# Mutating an antibody against a FeoA-like protein

The target was the ferrous iron transporter FeoA-like domain-containing protein of Kandleria vitulina, possibly a single domain of it. The binder was an antibody Fv, with residues numbered sequentially along each chain.

Target sequence: MNMMPINLCHENEVVTVRKIKGKDLIRNHLNELGFVEGSTVKVVSKSGNSVILQVKESRVALDATMAKRVLV

Starting design: VH: QVQLQESGPGLVKPSETLSLTCTVSGGSILSRSSALGWIRQPPGKGLEWIGSIYATGIKSYNPSLKSRVTISVDTSKNQFSLKMNSMTAADTAVYYCARLEYIVSDDDDSDNGYAIEYWGQGTLVTVSS VL: QSALTQPPSVSGAPGQRVAISCTGSSADTEFLDDIHWYQQLPRTAPKLLIYGGNKRASGVPDRFSGSQSGTSASLVITGLQPEDEADYFCQSYDSNNFILVFGTGTKVTVL

The site combined a hydrophobic patch (Met4, Pro5, Leu8 and Leu71) with a set of basic residues (Lys19, Lys21, Lys23, Arg27, Lys68 and Arg69). The starting antibody surrounded target Leu8 with nonpolar side chains and laid its long, acidic CDR-H3 loop along target Lys21 to Lys23. All structures and binding outcomes here were predicted by computation, and none was measured.

## Heavy-chain Y102L and light-chain N96R

This pair was expected to help, and the mutant replaced the starting design as the template, the best design so far. Heavy-chain Tyr102 had rested against target Met4 and Pro5, whereas leucine only grazed that patch. Light-chain Arg96 kept the contact with target Ala64 and also reached Asn49. Reduced bulk at one position or longer reach at the other could explain the gain.

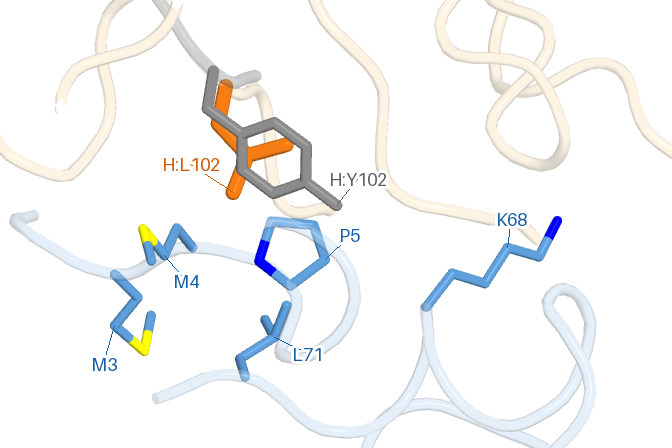
Heavy-chain Y102L, with the old side chain gray, the new one orange, and target Met3, Met4, Pro5, Lys68 and Leu71 blue. The close-ups each come from a single predicted structure, whose polar contacts are dashed; only those that persist from model to model count as bonds in the text.

## Heavy-chain T56S

Serine was expected to help and was carried forward. It retained the hydrogen bond to the backbone of target Leu8, while a contact with Met4 and a hydrogen bond to His10 disappeared. Serine is threonine without its methyl group, so the hydroxyl seemed to be the useful part, though the contacts did not explain the improvement.

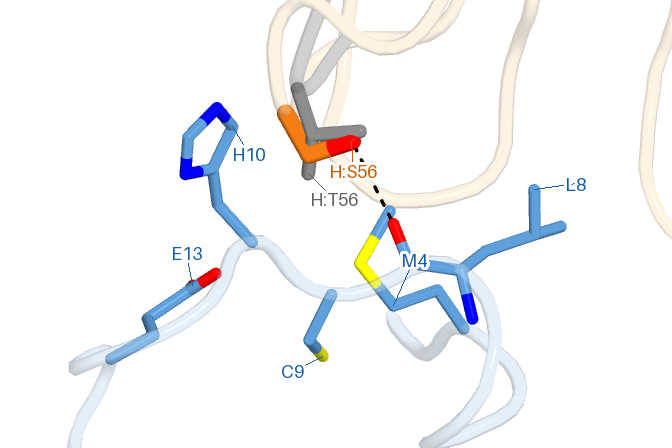
Heavy-chain T56S beside target Met4, Leu8, Cys9 and His10.

## Heavy-chain S110Q and light-chain S95Q

The two glutamines were expected to hurt, so the template stayed unchanged. Heavy-chain Gln110 kept its backbone hydrogen bond to target Lys21 but lacked the one made by the serine side chain. Light-chain Gln95 still touched target Lys68 but no longer bonded to Asn7. Glutamine is polar like serine, yet it may have been too long for either position.

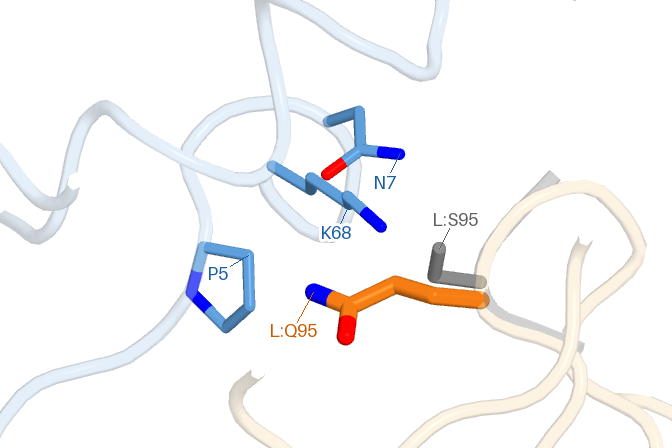
Light-chain S95Q with target Pro5, Asn7 and Lys68.

## Heavy-chain D109W/D111K/Y114L

This mutant was expected to hurt badly and was discarded. In the template, heavy-chain Asp109 and Asp111 formed salt bridges with target Lys23 and Arg69, and heavy-chain Tyr114 lay against target Leu8. The mutant could not be placed reliably on the target, leaving its contacts unknown. Removing two acids and adding a lysine beside a basic surface was a plausible cause, although the lost ring may also have mattered.

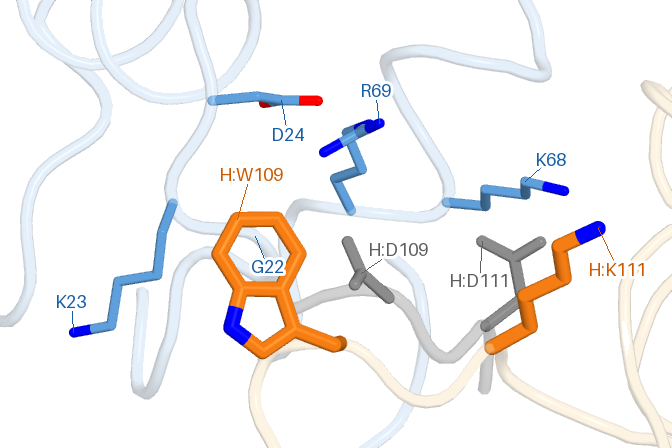
Heavy-chain D109W/D111K with target Lys23, Asp24, Lys68 and Arg69.

## Heavy-chain S105K/D106T and light-chain N97I

Together these mutations were expected to hurt severely, and none was kept. Heavy-chain Ser105 had bonded through its backbone to target Lys21, heavy-chain Asp106 had paired with target Lys19, and light-chain Asn97 had only brushed target Asn49. No dependable binding geometry emerged for the mutant. Making CDR-H3 less negative may again have spoiled its match to the target's lysines.

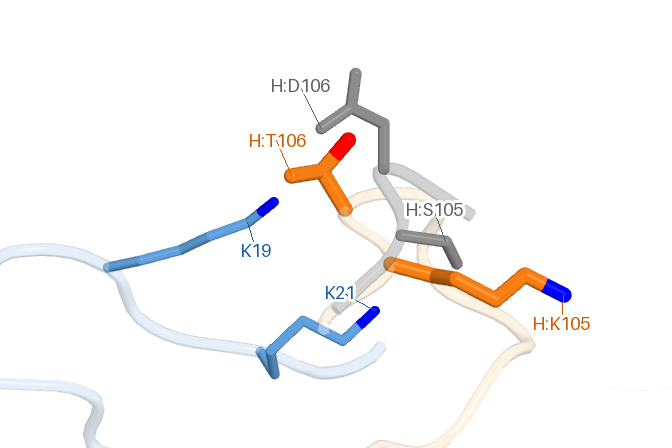
Heavy-chain S105K/D106T near target Lys19 and Lys21, with the mutant superimposed on the template's pose.

## Heavy-chain S31T/N112P and light-chain F31N

The combination was expected to hurt and was set aside. Heavy-chain Pro112 gave up the asparagine's hydrogen bond to the backbone of target Lys68, stayed against Leu71 and added Lys21. Light-chain Asn31 lost the phenylalanine's contact with target Thr65, and heavy-chain Thr31 lost a faint one with target Asn2. The salt bridge to target Lys19 also vanished. With three simultaneous mutations, the cost could not be assigned to any one.

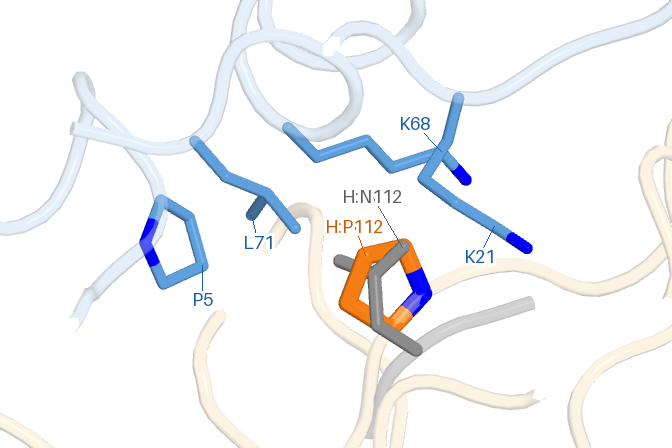
Heavy-chain N112P among target Pro5, Lys21, Lys68 and Leu71.

## Heavy-chain Y54W/D107Q

Expected to hurt, this pair left the template in place. Tryptophan met target Leu8 as the tyrosine had, so the larger ring found no new partner. Heavy-chain Gln107 lost the backbone hydrogen bond to target Lys21, and nearby heavy-chain Asp109 lost its salt bridge to target Lys23. A disturbed acidic loop was one possible cause, and excess bulk at position 54 another.

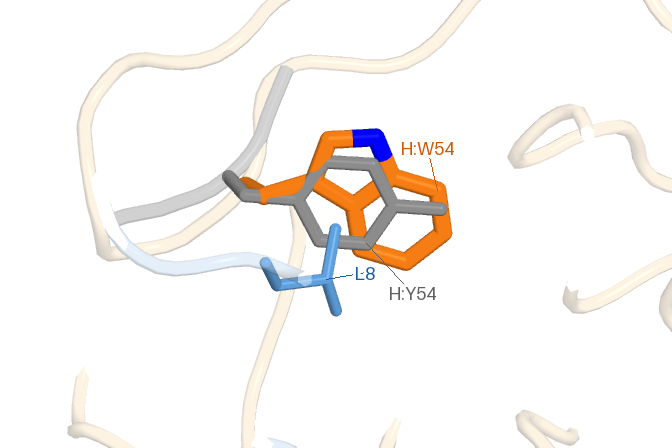
Heavy-chain Y54W next to target Leu8.

## Heavy-chain R32S

On its own, this mutation was expected to hurt greatly, and the arginine stayed. Heavy-chain Arg32 had lain across target Asn2 and Met4, formed a salt bridge with Glu13, and hydrogen-bonded to Asn2 and the backbone of Val72. Serine managed only a hydrogen bond to the backbone of target Asn2. Arginine's long stem and hydrogen-donating tip apparently let it hold both ends of the target chain, a span beyond serine's reach.

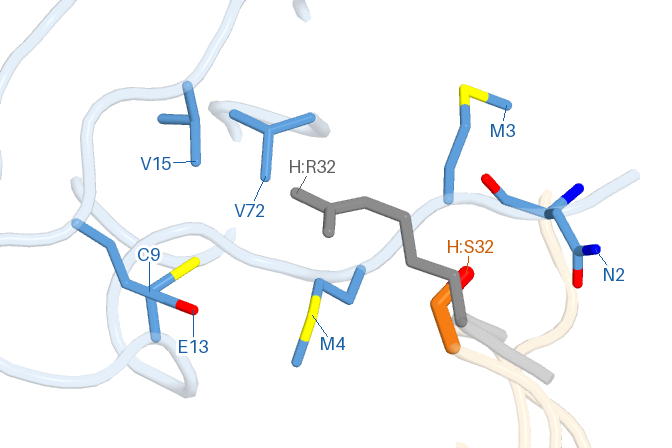
Heavy-chain R32S with target Asn2, Met4, Glu13 and Val72.

## Heavy-chain N112P and light-chain K55N/Y93W

These mutations were expected to help, and all three entered the template. Light-chain Tyr93 had scarcely reached target Leu8, but tryptophan settled against both Pro5 and Leu8. Heavy-chain Pro112 again exchanged the bond to target Lys68 for contact with Lys21, while light-chain position 55 had no stable target partner before or after. Better coverage of the hydrophobic patch was a likely contributor. Proline had now appeared in both a losing and a winning mutant, so its own effect remained uncertain.

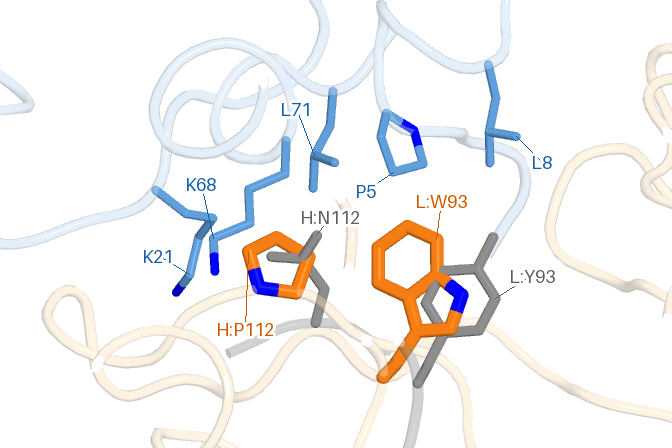
Heavy-chain N112P and light-chain Y93W with target Pro5, Leu8, Lys21 and Leu71.

## Heavy-chain S31T

Adding this single methyl group was expected to hurt badly, and serine was retained. Neither residue held a steady contact with the target, yet the antibody shifted. Neighboring heavy-chain Arg32 stopped resting on target Asn2 and Met3 and gained a salt bridge with Glu13. The branched threonine may have altered the shape of CDR-H1, but direct contacts did not account for so large an effect.

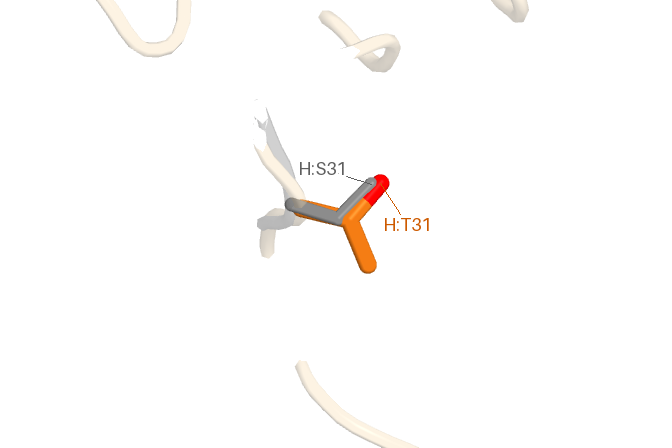
Heavy-chain S31T, with the template superimposed on the new pose and no target residue near enough to draw.

## Heavy-chain P112T and light-chain R96N

This mutant was expected to hurt and was not adopted. Where heavy-chain Pro112 had sat against target Lys21 and Leu71, threonine made only glancing contacts. Light-chain Asn96 touched target Asn49 and Ala64 just as arginine had. The contacts therefore suggested looser packing at position 112, although neither mutation was tested alone.

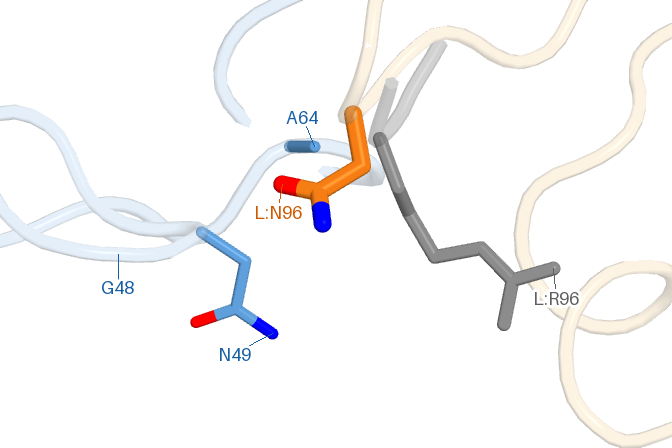
Light-chain R96N near target Gly48, Asn49 and Ala64.

## Heavy-chain I58R/L102Y and light-chain R96N

As a group, these were expected to hurt, and the template stood. Heavy-chain Ile58 had contacted target Leu8, whereas arginine merely skimmed Gly48. Heavy-chain Tyr102 touched target Pro5 and Leu8 instead of Met1 and Pro5, and light-chain Asn96 traded packing against target Asn49 and Ala64 for a hydrogen bond to Asn49. The antibody also moved on the target. A charge in place of a nonpolar partner for Leu8 may have contributed.

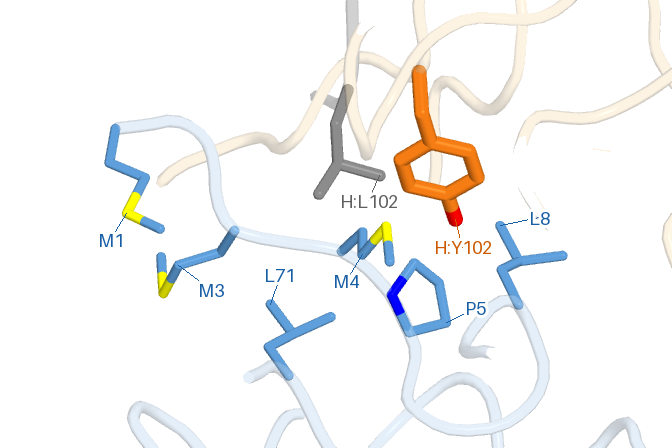
Heavy-chain L102Y with target Met1, Met4, Pro5, Leu8 and Leu71.

## Heavy-chain L102M/D108W and light-chain S95D

The trio was expected to hurt severely and was dropped. In the template, heavy-chain Leu102 met target Met1 and Pro5, heavy-chain Asp108 paired with target Arg27, and light-chain Ser95 engaged target Asn7 and Lys68. The mutant's position was too uncertain for its contacts to be read. Losing another CDR-H3 acid was a reasonable suspect, and a new acid in the light chain did not rescue the combination.

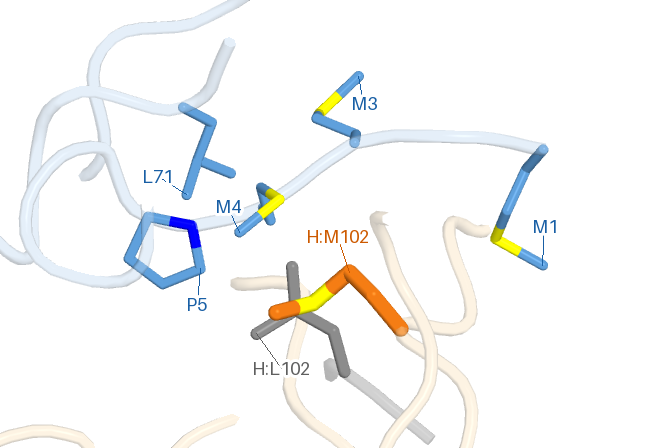
Heavy-chain L102M with target Met1, Met3, Met4, Pro5 and Leu71.

## Heavy-chain Y54Q/L102M

These two were expected to hurt a great deal, and neither was carried forward. Heavy-chain Gln54 hardly reached target Leu8, against which the tyrosine ring had rested. Heavy-chain Met102 kept target Pro5 but exchanged Met1 for Leu8, and the antibody shifted. Replacing an aromatic face with a flexible amide plausibly loosened the enclosure of Leu8, though the methionine could have shared the blame.

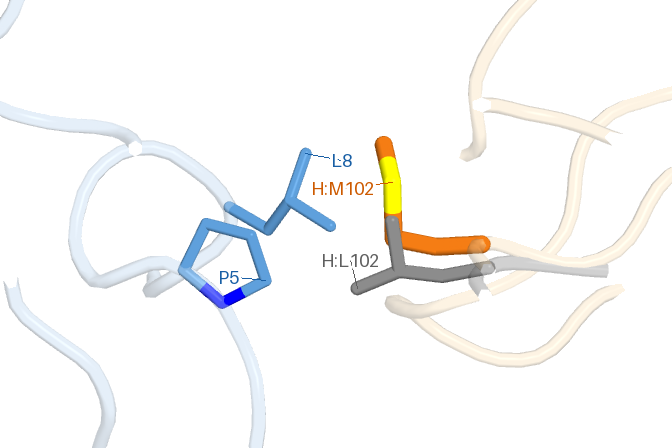
Heavy-chain L102M beside target Pro5 and Leu8, with the template superimposed on the new pose.

## Heavy-chain S28P/I116V and light-chain F98L

This mutant was expected to help and became the template. Light-chain Leu98 kept the phenylalanine's contact with target Leu8 but not with Asn7. Neither heavy-chain position touched the target steadily, before or after. Elsewhere, contacts with target Asn2 and Met3 appeared, while others were lost, including the hydrogen bond from light-chain Ser95 to target Asn7. The contacts offered no clear explanation, and an indirect effect on loop shape was possible.

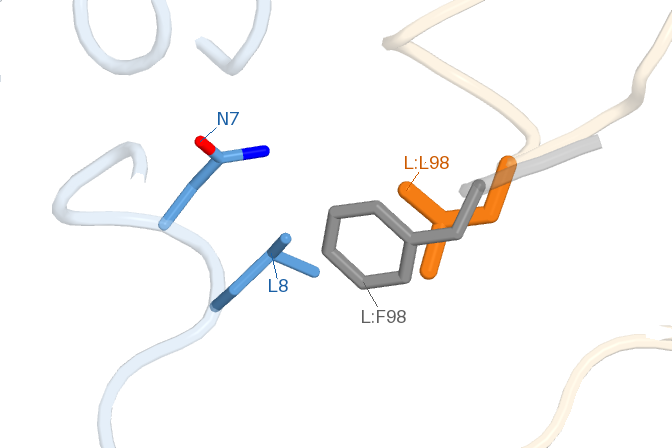
Light-chain F98L beside target Asn7 and Leu8.

## Light-chain W93I

Isoleucine here was expected to hurt, so tryptophan remained. Light-chain Trp93 had covered target Pro5 and Leu8, while isoleucine made no lasting contact. New polar contacts elsewhere, including a salt bridge from light-chain Asp33 to target Lys68, did not compensate. Since tyrosine had also fallen short of the patch, the position seemed to need the reach of a large ring as well as hydrophobicity.

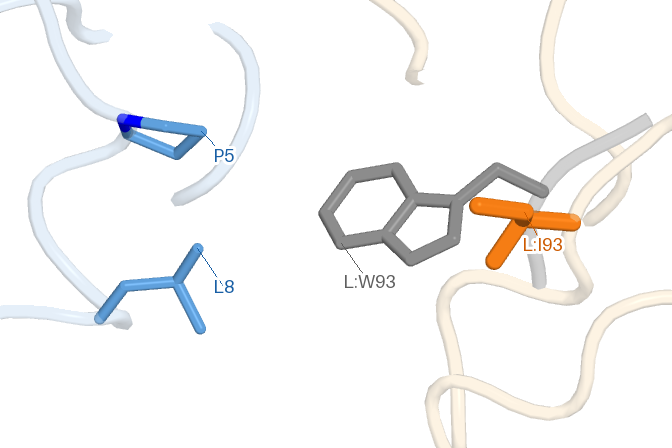
Light-chain W93I with target Pro5 and Leu8.

## Light-chain S95R

This mutation was expected to hurt badly and was rejected. Light-chain Ser95 had sat against target Lys68, and the arginine mutant yielded no trustworthy arrangement of the complex. Charge repulsion may have played a part. However, mutants carrying neutral glutamine or acidic aspartate here had also lost, albeit alongside other mutations, so limited room was the inference that fitted all three.

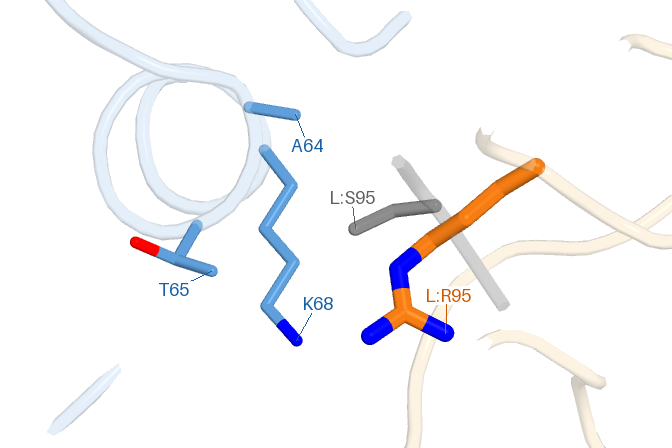
Light-chain S95R near target Ala64, Thr65 and Lys68.

## The final design

The best design overall carried heavy-chain S28P/T56S/Y102L/N112P/I116V and light-chain K55N/Y93W/N96R/F98L. Together these mutations were expected to help greatly relative to the start, and the interface was predicted with confidence.

Final sequences: VH: QVQLQESGPGLVKPSETLSLTCTVSGGPILSRSSALGWIRQPPGKGLEWIGSIYASGIKSYNPSLKSRVTISVDTSKNQFSLKMNSMTAADTAVYYCARLELIVSDDDDSDPGYAVEYWGQGTLVTVSS VL: QSALTQPPSVSGAPGQRVAISCTGSSADTEFLDDIHWYQQLPRTAPKLLIYGGNNRASGVPDRFSGSQSGTSASLVITGLQPEDEADYFCQSWDSRNLILVFGTGTKVTVL

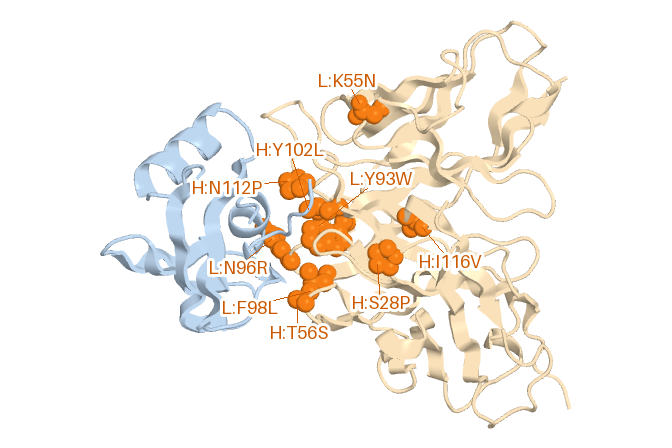
The whole final complex, with the target pale blue, the binder pale orange and the side chains that differ from the start as orange spheres.

## What the target wanted from a binder

The predictions favored a nonpolar enclosure for target Leu8, built from heavy-chain Tyr54, Ile58 and Tyr114 and light-chain Trp93 and Leu98. The clearest evidence was for the large ring of Trp93, which also covered target Pro5. Heavy-chain Leu102, Val104 and Pro112 extended the nonpolar surface over target Pro5 and Leu71.

Among polar residues, single mutations supported a long arginine at heavy-chain 32 to span the target's termini, and small serines at heavy-chain 31 and 56 and light-chain 95. The predictions also favored an acidic CDR-H3, whose backbone bonded to target Lys21 and Gly22. In the final model, heavy-chain Asp109 paired with target Arg27, and heavy-chain Asp111 with target Lys68 and Arg69. Every mutant that removed an aspartate from this loop fared worse, though each carried other mutations too.

By these predictions, the changes to avoid were stripping negative charge from CDR-H3, putting polar or charged residues in place of the nonpolar partners of Leu8, shortening heavy-chain Arg32 or light-chain Trp93, and enlarging heavy-chain Ser31 or light-chain Ser95.